Scientist: A tryptophan stands out on this helical site, among alanines and leucines. The target is a tetratricopeptide repeat protein from Zoogloea sp., and the binder is a 94-residue minibinder.

The target sequence is: LSLSLDNLGQVAWARGALDEAETAYRESLDLRRQLAASGPDLPGAQDDLGYSLILLGLVEALRGELGLLREAETVLGALVRRFPDNPGYRAHWEQSKAALSAANDGPPAAGTSPA

The starting binder is: SDEETERRIVEKVFELRRIRANGGDVEAMNEVLAQKYRDQIEFIDGNPNDSPEERRIKKIKALQYLNPFDLDVRASKRPDVQRLFEELMRVVSS

Computed backbone of the complex, before any changes:
Amino acid sequence: LSLSLDNLGQVAWARGALDEAETAYRESLDLRRQLAASGPDLPGAQDDLGYSLILLGLVEALRGELGLLREAETVLGALVRRFPDNPGYRAHWEQSKAALSAANDGPPAAGTSPA
Amino acid sequence: SDEETERRIVEKVFELRRIRANGGDVEAMNEVLAQKYRDQIEFIDGNPNDSPEERRIKKIKALQYLNPFDLDVRASKRPDVQRLFEELMRVVSS
Repeated sequence: LSLSLDNLGQVAWARGALDEAETAYRESLDLRRQLAASGPDLPGAQDDLGYSLILLGLVEALRGELGLLREAETVLGALVRRFPDNPGYRAHWEQSKAALSAANDGPPAAGTSPA
Repeated sequence: SDEETERRIVEKVFELRRIRANGGDVEAMNEVLAQKYRDQIEFIDGNPNDSPEERRIKKIKALQYLNPFDLDVRASKRPDVQRLFEELMRVVSS
């Protein structure tokens, strides 16, 4: 169900329907939070949670909200530390870091006068 | 145009889904991924008139077009696809 919701959200995103994408991604995230809470020994569930956090986090980043992307980086960073040789976990972690970089303020703002 | 470049990215997202639904031919997926990453880089960097905010929005949109199955195929050890992914991440982080 969560994968189908992620696919639905990505289709909606690709068509510019951000409200539909957000609805699907939030439902997927809720399900993945429930699965992740069922046991700390489920690294696949943590990876899925991190991915769902990235998808919804990118929608929220368009509104300047970074909390979900920071949570994704925390979850995926912990997963990479536990499984440093897993290229999929590392790729998701790098995606979360790139998302935070893209979503944050750019280089130091020219409007904050250094002089 | 930005609209045309984004349309090409979206078409490749759908093509990747079709390939996965039809048996997941890894070589075919890698070819589409290479093309998609090039289009994503062009989408971010291809318009010199973009404001910093317009470029920021493009980075966020381009990142949405990554998904777990794209990254699973990247682990297939095809160096040209890995290099394009790394370049995309560098562009997004710049």

Colleague: Every structure and outcome here is computed, not measured. Each step is compared with the incumbent, the best design so far.

Scientist: What comes of changing the binder's leucine 33 to phenylalanine, aspartate 45 to glutamate, asparagine 67 to alanine and serine 93 to lysine? Only Asn67 and Ser93 graze the target, at Gln10 and Tyr51 and at Ala98 and Ser101 respectively.

Colleague: This scores above the start and becomes the incumbent. Ala67 settles against target Tyr51 and Lys93 against Ala98, while binder Leu66 leaves Gln95 and Leu71 leaves Ala91. Closer packing may help, but no substitution is isolated.

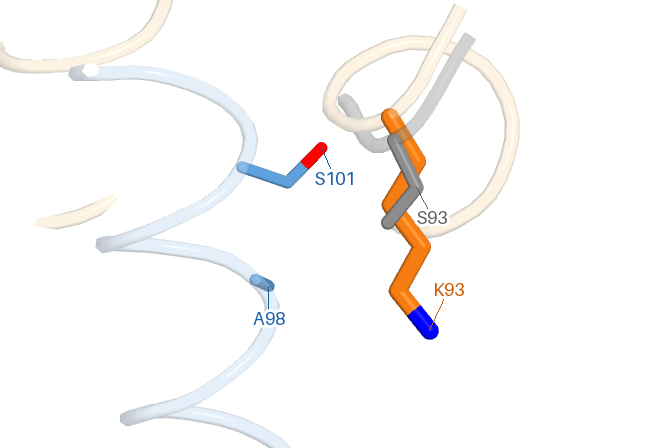
Serine 93 to lysine near target Ala98 and Ser101, with the old side chain gray, the new orange and target residues blue. In every panel, a dashed line is a polar contact in that particular model; the description keeps to bonds found in a majority of the models.

Scientist: And asparagine 30 to aspartate, in the binder's second helix, with no lasting target contact?

Colleague: The modelled interaction gets stronger, so Asp30 stays. It makes no steady contact either, and binder Gln64 stops packing against target Tyr25. The contacts don't explain the gain.

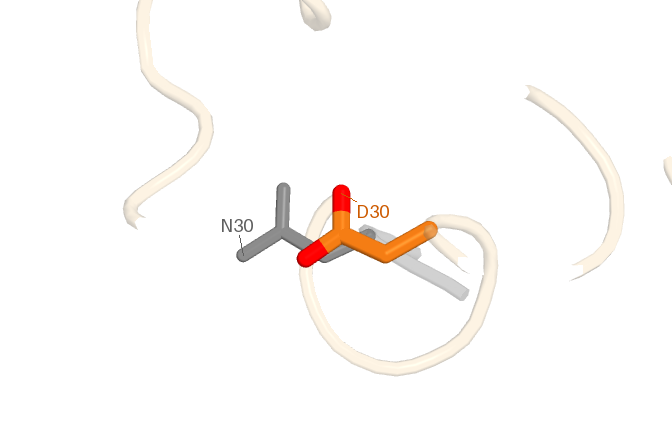
Asparagine 30 to aspartate, with no target residue nearby.

Scientist: What about isoleucine 60 to arginine? Ile60, in the third helix, nestles among target Leu58, Ala61, Leu62 and Ala103.

Colleague: That is predicted to weaken binding greatly and is dropped. No reliable placement emerges. This nonpolar patch probably cannot accommodate a long, charged side chain.

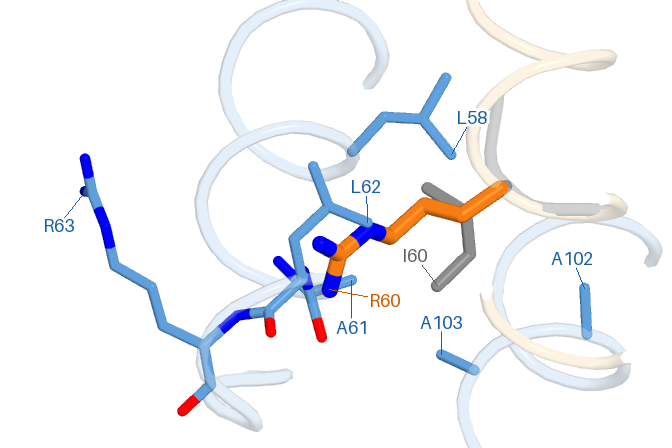
Isoleucine 60 to arginine, overlaid on the incumbent's pose near target Leu58, Ala61, Leu62 and Ala103.

Scientist: Take phenylalanine 14 to asparagine with glutamine 64 to leucine. Phe14 touches target Val11, Ala14 and Arg15. Gln64 lies against Trp13 and Leu58 and hydrogen-bonds to Tyr25 and the Leu55 backbone.

Colleague: The pair underperforms in silico, and the incumbent stands. The binder shifts, Asn14 loses its hold, and Leu64 keeps only Leu58. Leucine's side chain cannot hydrogen-bond, and asparagine offers little nonpolar surface, so either could contribute.

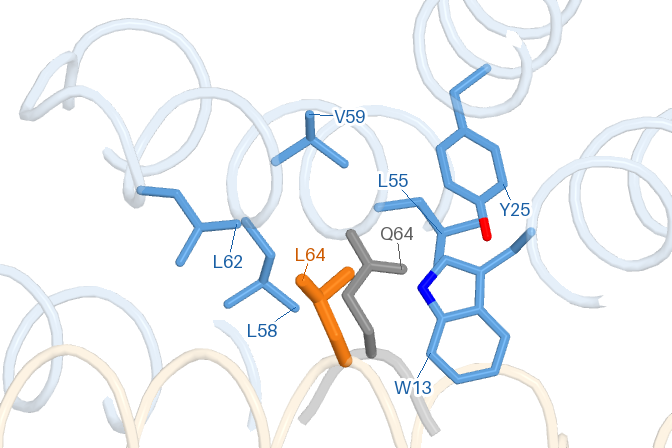
Glutamine 64 to leucine near target Trp13, Tyr25, Leu55 and Leu58.

Scientist: How about lysine 36 to methionine and tyrosine 37 to leucine? Both sit in the second helix, without steady target contact.

Colleague: The result is far superior by the score and takes over as incumbent. Neither new residue engages the target. Elsewhere, the binder's Ala67 backbone hydrogen-bonds to Tyr51, Pro68 moves from Tyr51 to Gln10, and Asp70 meets Gln95. Gln64 loses its bond to Tyr25, and Val92 leaves Ala98. Altered packing within the binder may reposition its binding face.

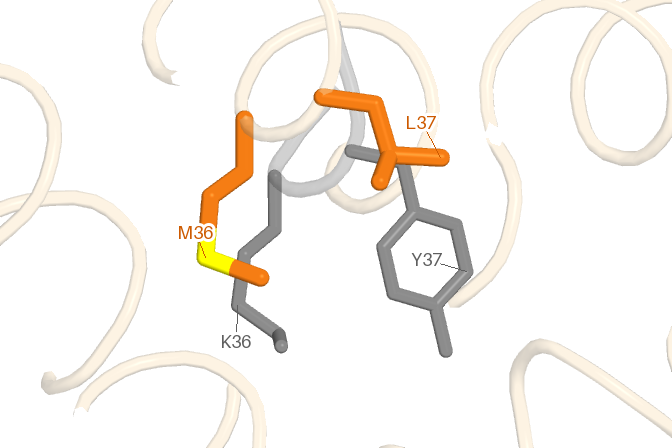
Lysine 36 to methionine and tyrosine 37 to leucine, with no target residue nearby.

Scientist: Suppose we change phenylalanine 14 to leucine and leucine 63 to arginine. Phe14 now rests on target Ala14 and Arg15, and Leu63 on Leu58, Ala98 and Ala99.

Colleague: The variant scores far below the incumbent and is discarded. Its position on the target is uncertain. Putting charge into Leu63's hydrophobic seat is a plausible cause, though the lost ring may also matter.

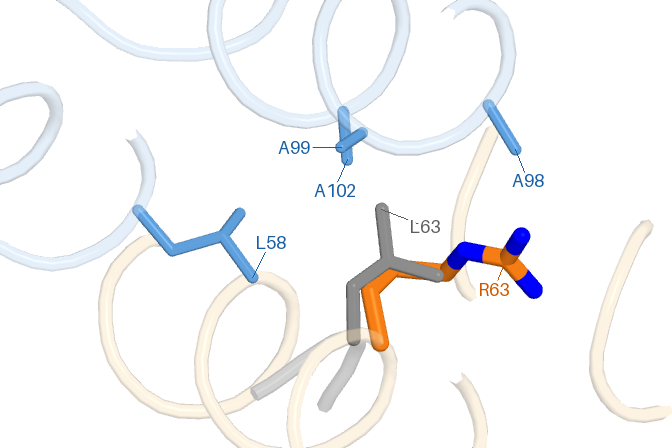
Leucine 63 to arginine near target Leu58, Ala98, Ala99 and Ala102.

Scientist: What of glutamate 53 to isoleucine, isoleucine 60 to valine, alanine 67 to serine and arginine 74 to glutamine? Glu53 has no steady partner, Ile60's patch now includes target Ala102, Ala67 bonds to Tyr51, and Arg74 touches Ala91.

Colleague: The modelled interaction gets much weaker, so none is kept. No dependable complex forms. Valine may underfill the patch, but the other substitutions cloud that reading.

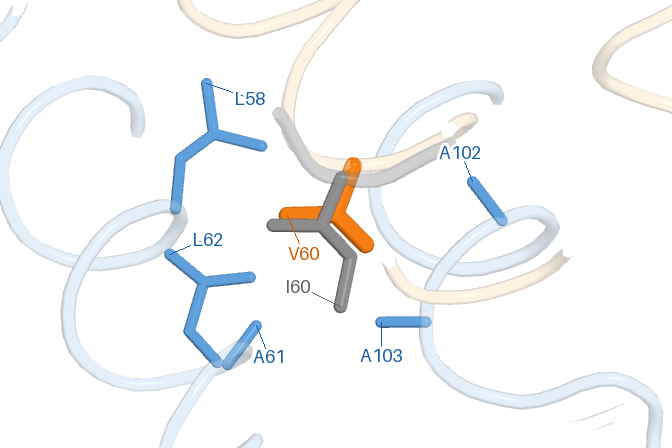
Isoleucine 60 to valine near target Leu58, Ala61, Leu62, Ala102 and Ala103.

Scientist: Consider arginine 17 to tyrosine, glutamine 64 to phenylalanine, proline 68 to alanine and arginine 74 to alanine. Arg17 hydrogen-bonds to target Asn7 and touches Val11. Gln64 meets Trp13, Leu58 and the Leu55 backbone, Pro68 meets Gln10, and Arg74 meets Ala91.

Colleague: This set underperforms badly in silico and is rejected. Tyr17 lies against Asn7 and Gln10. Phe64 touches Gln10, Trp13, Tyr25 and Leu58, its backbone bonding to Gln10, while both alanines only brush the target. The new packing may not repay the lost bonds to Asn7 and Leu55.

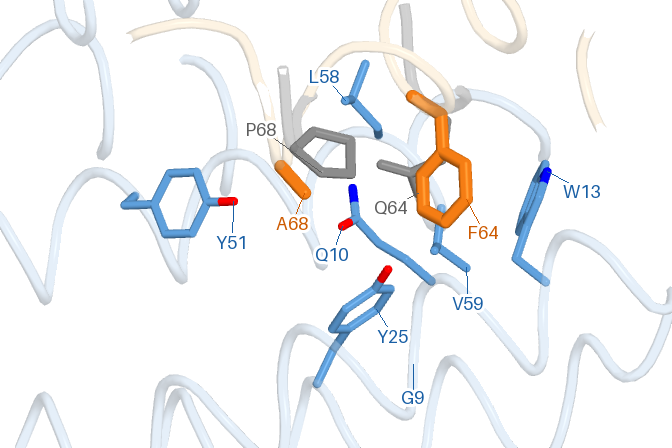
Glutamine 64 to phenylalanine and proline 68 to alanine near target Gln10, Trp13, Tyr25, Tyr51 and Leu58.

Scientist: And leucine 63 to arginine with leucine 71 to valine? Leu63 covers target Leu58, Ala98 and Ala99, while Leu71, in the fourth helix, contacts Ala91 and His92.

Colleague: Together they are predicted to weaken binding sharply, leaving the incumbent in place. The binder docks differently, with neither new residue engaged. Arg63 again looks unsuitable, though it never appears alone.

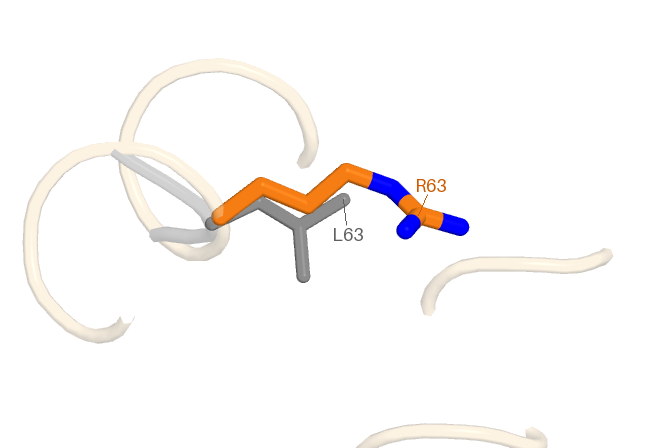
Leucine 63 to arginine, with the old binder overlaid on the variant's pose and no target residue nearby.

Scientist: What happens with arginine 56 to aspartate and leucine 71 to alanine? Arg56 hydrogen-bonds to the target's Ala61 backbone and leans on Ala103. Leu71 sits against Ala91 and His92.

Colleague: That design is far inferior by the score and is set aside. It finds no trustworthy binding position. Aspartate cannot donate a hydrogen bond to a backbone carbonyl, and alanine lacks leucine's reach, so both may cost something.

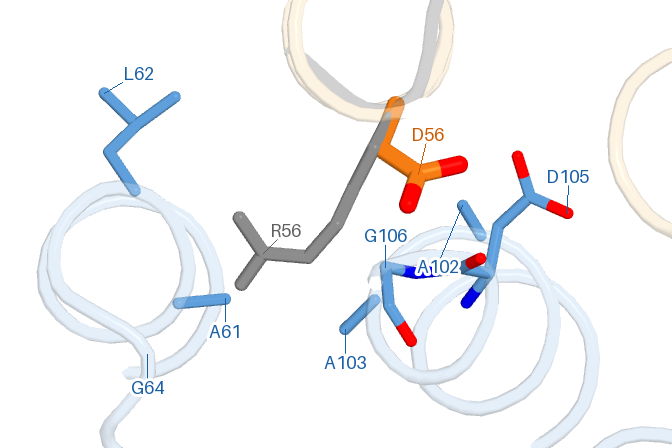
Arginine 56 to aspartate, overlaid on the incumbent's pose near target Ala61, Leu62 and Ala103.

Scientist: How does proline 79 to glutamate fare? Pro79, in the fifth helix, has no steady target contact.

Colleague: It scores about level with the incumbent and isn't adopted. Glu79 also stays clear of the target, which probably explains the tolerance.

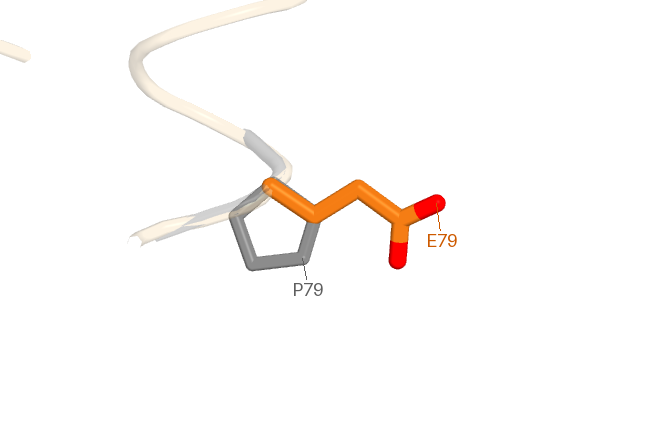
Proline 79 to glutamate, with no target residue nearby.

Scientist: What about leucine 71 to phenylalanine and arginine 74 to alanine? Both old residues touch target Ala91, and Leu71 also reaches His92.

Colleague: The modelled interaction gets weaker, and the incumbent remains. Phe71 moves to target Pro87 and Gly88, Ala74 only skims Ala91, and binder Val92 regains Ala98. The ring may fit leucine's place poorly, or Arg74's length may be missed.

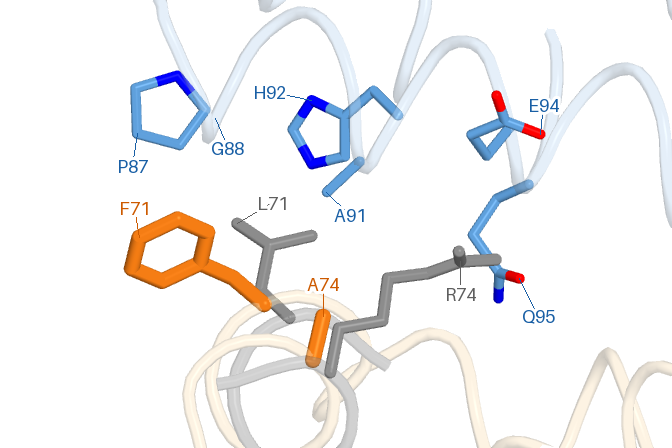
Leucine 71 to phenylalanine and arginine 74 to alanine near target Pro87, Gly88, Ala91 and His92.

Scientist: And glutamate 53 to isoleucine with arginine 56 to glutamine? Glu53 lacks a steady partner, while Arg56 holds the target's Ala61 backbone and touches Ala103.

Colleague: The pair scores well below the incumbent and goes no further. The binder sits differently, with Ile53 on Ala61, Ala102 and Ala103, and Gln56 on Ala98 and Ala99. A new hydrophobic residue and the loss of arginine's bond could each encourage that move.

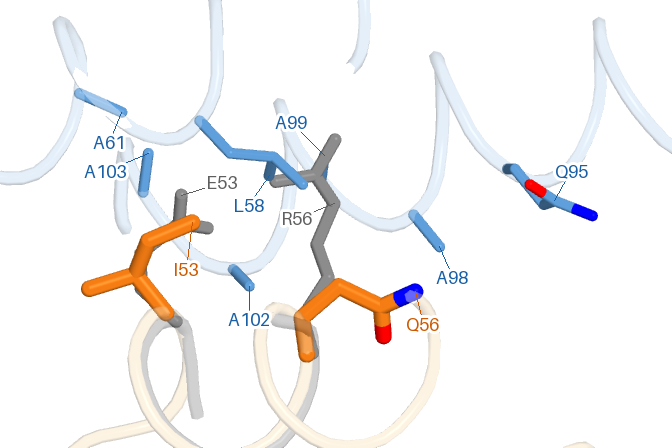
Arginine 56 to glutamine and glutamate 53 to isoleucine near target Ala61, Ala98, Ala99, Ala102 and Ala103, with the old binder overlaid on the variant's pose.

Scientist: Take phenylalanine 14 to leucine, arginine 56 to methionine, arginine 74 to aspartate and lysine 93 to arginine. In order, the old residues touch target Ala14 and Arg15, Ala61 and Ala103, Ala91, and Ser101.

Colleague: In silico this underperforms by a wide margin, so the incumbent holds. Leu14 disengages, and Met56 touches Ala103 and Asp105 without bonding to Ala61. Asp74 and Arg93 keep their predecessors' partners. Every replacement of Arg56 so far accompanies a large loss, suggesting its hydrogen bond matters, though none isolates it.

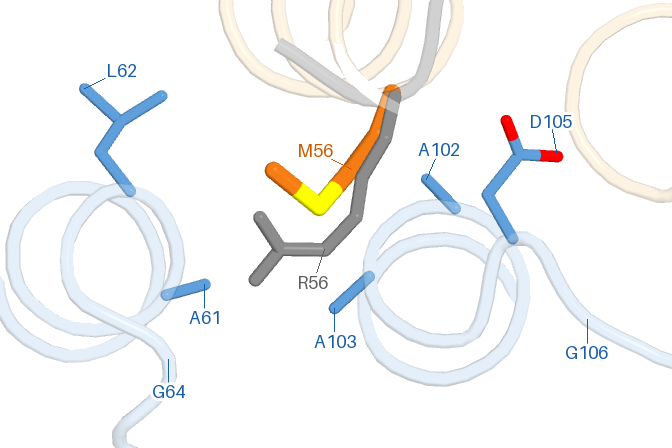
Arginine 56 to methionine near target Ala61, Ala103 and Asp105.

Scientist: What does isoleucine 57 to phenylalanine do? Ile57 rests against target Leu62.

Colleague: Predicted binding is essentially unchanged, and Ile57 stays. Phe57 touches the same leucine, so either hydrophobic shape seems to serve.

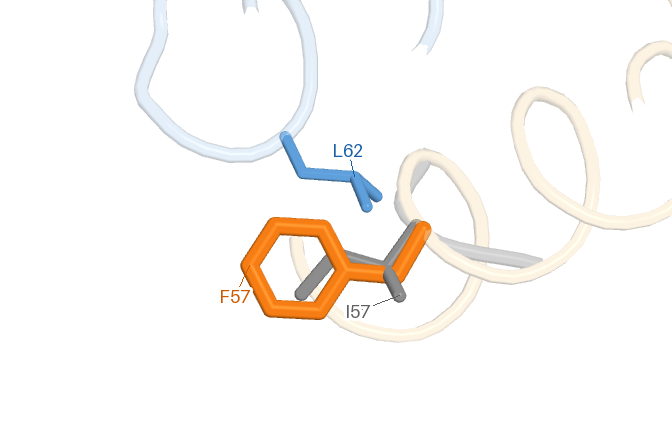
Isoleucine 57 to phenylalanine beside target Leu62.

Scientist: And isoleucine 60 to alanine with valine 92 to arginine? Ile60 spans target Leu58, Ala61, Leu62, Ala102 and Ala103, and Val92 also touches Ala102.

Colleague: By the score this is much inferior, and neither is retained. The binder adopts another arrangement, with both positions out of steady contact. Alanine probably leaves the patch unfilled, and Arg92 may suit the nonpolar surface poorly.

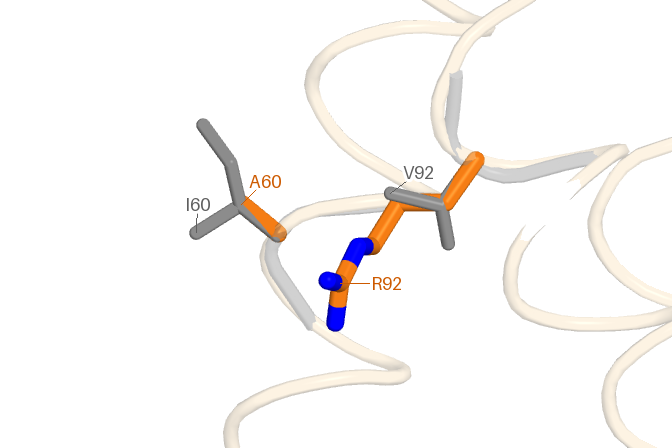
Isoleucine 60 to alanine and valine 92 to arginine, with the old binder overlaid on the variant's pose and no target residue nearby.

Scientist: What about phenylalanine 14 to methionine, arginine 55 to lysine, lysine 61 to tyrosine and glutamine 64 to serine? Phe14 contacts target Ala14 and Arg15, and Arg55 nothing steadily. Lys61 and Gln64 flank Trp13, with Gln64 also reaching Leu58 and the Leu55 backbone.

Colleague: The modelled interaction stays about the same, so the incumbent is kept. Met14 grazes Ala14, Lys55 stays free, Ser64 retains only Trp13, and Tyr61 covers Trp13 and Leu62. The tyrosine may offset the losses, or Phe14 and Gln64 may simply be dispensable.

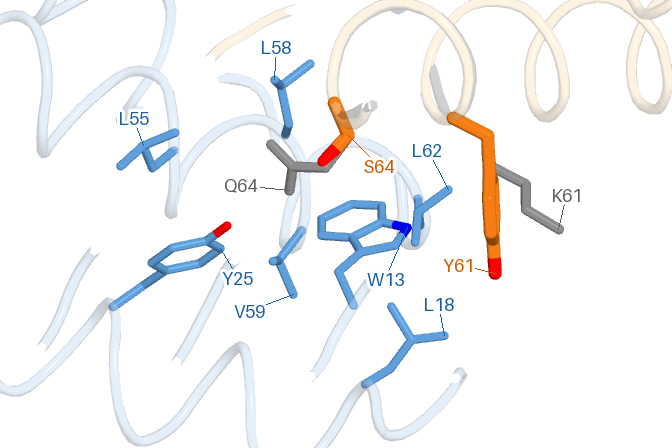
Glutamine 64 to serine and lysine 61 to tyrosine near target Trp13, Leu55, Leu58 and Leu62.

Scientist: Which design comes out best overall?

Colleague: The one from the fifth step, carrying Asp30, Phe33, Met36, Leu37, Glu45, Ala67 and Lys93. It scores far above the start, with a confidently predicted interface.

Its sequence is: SDEETERRIVEKVFELRRIRANGGDVEAMDEVFAQMLRDQIEFIEGNPNDSPEERRIKKIKALQYLAPFDLDVRASKRPDVQRLFEELMRVVKS

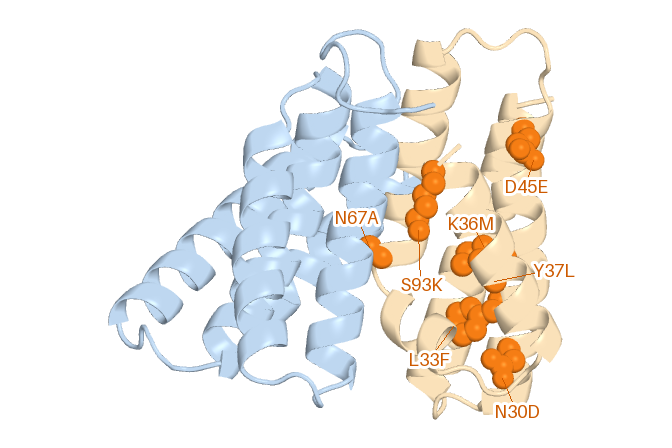
The final complex, with the target pale blue, the binder pale orange and side chains that differ from the start as orange spheres.

Scientist: So what does this target want from a binder?

Colleague: The predictions favor a third helix that lays Ile60 and Leu63 into the target's leucine and alanine surface, from Leu58 to Leu62 and Ala98 to Ala103. Arg56 supplies a long hydrogen-bond donor for the Ala61 backbone, and Leu71 a medium aliphatic side chain for Ala91 and His92. Binder residues 61, 64 and 65 surround target Trp13, where polar glutamine or serine at 64 appears in better designs than leucine or phenylalanine does.

They disfavor arginine at 60 or 63, shrinking Ile60, and replacing Arg56 or Leu71, although only Arg60 is tested alone. Positions 57 and 79 tolerate the changes tried. The second helix deserves attention too, since substitutions there improve predicted binding without steadily touching the target.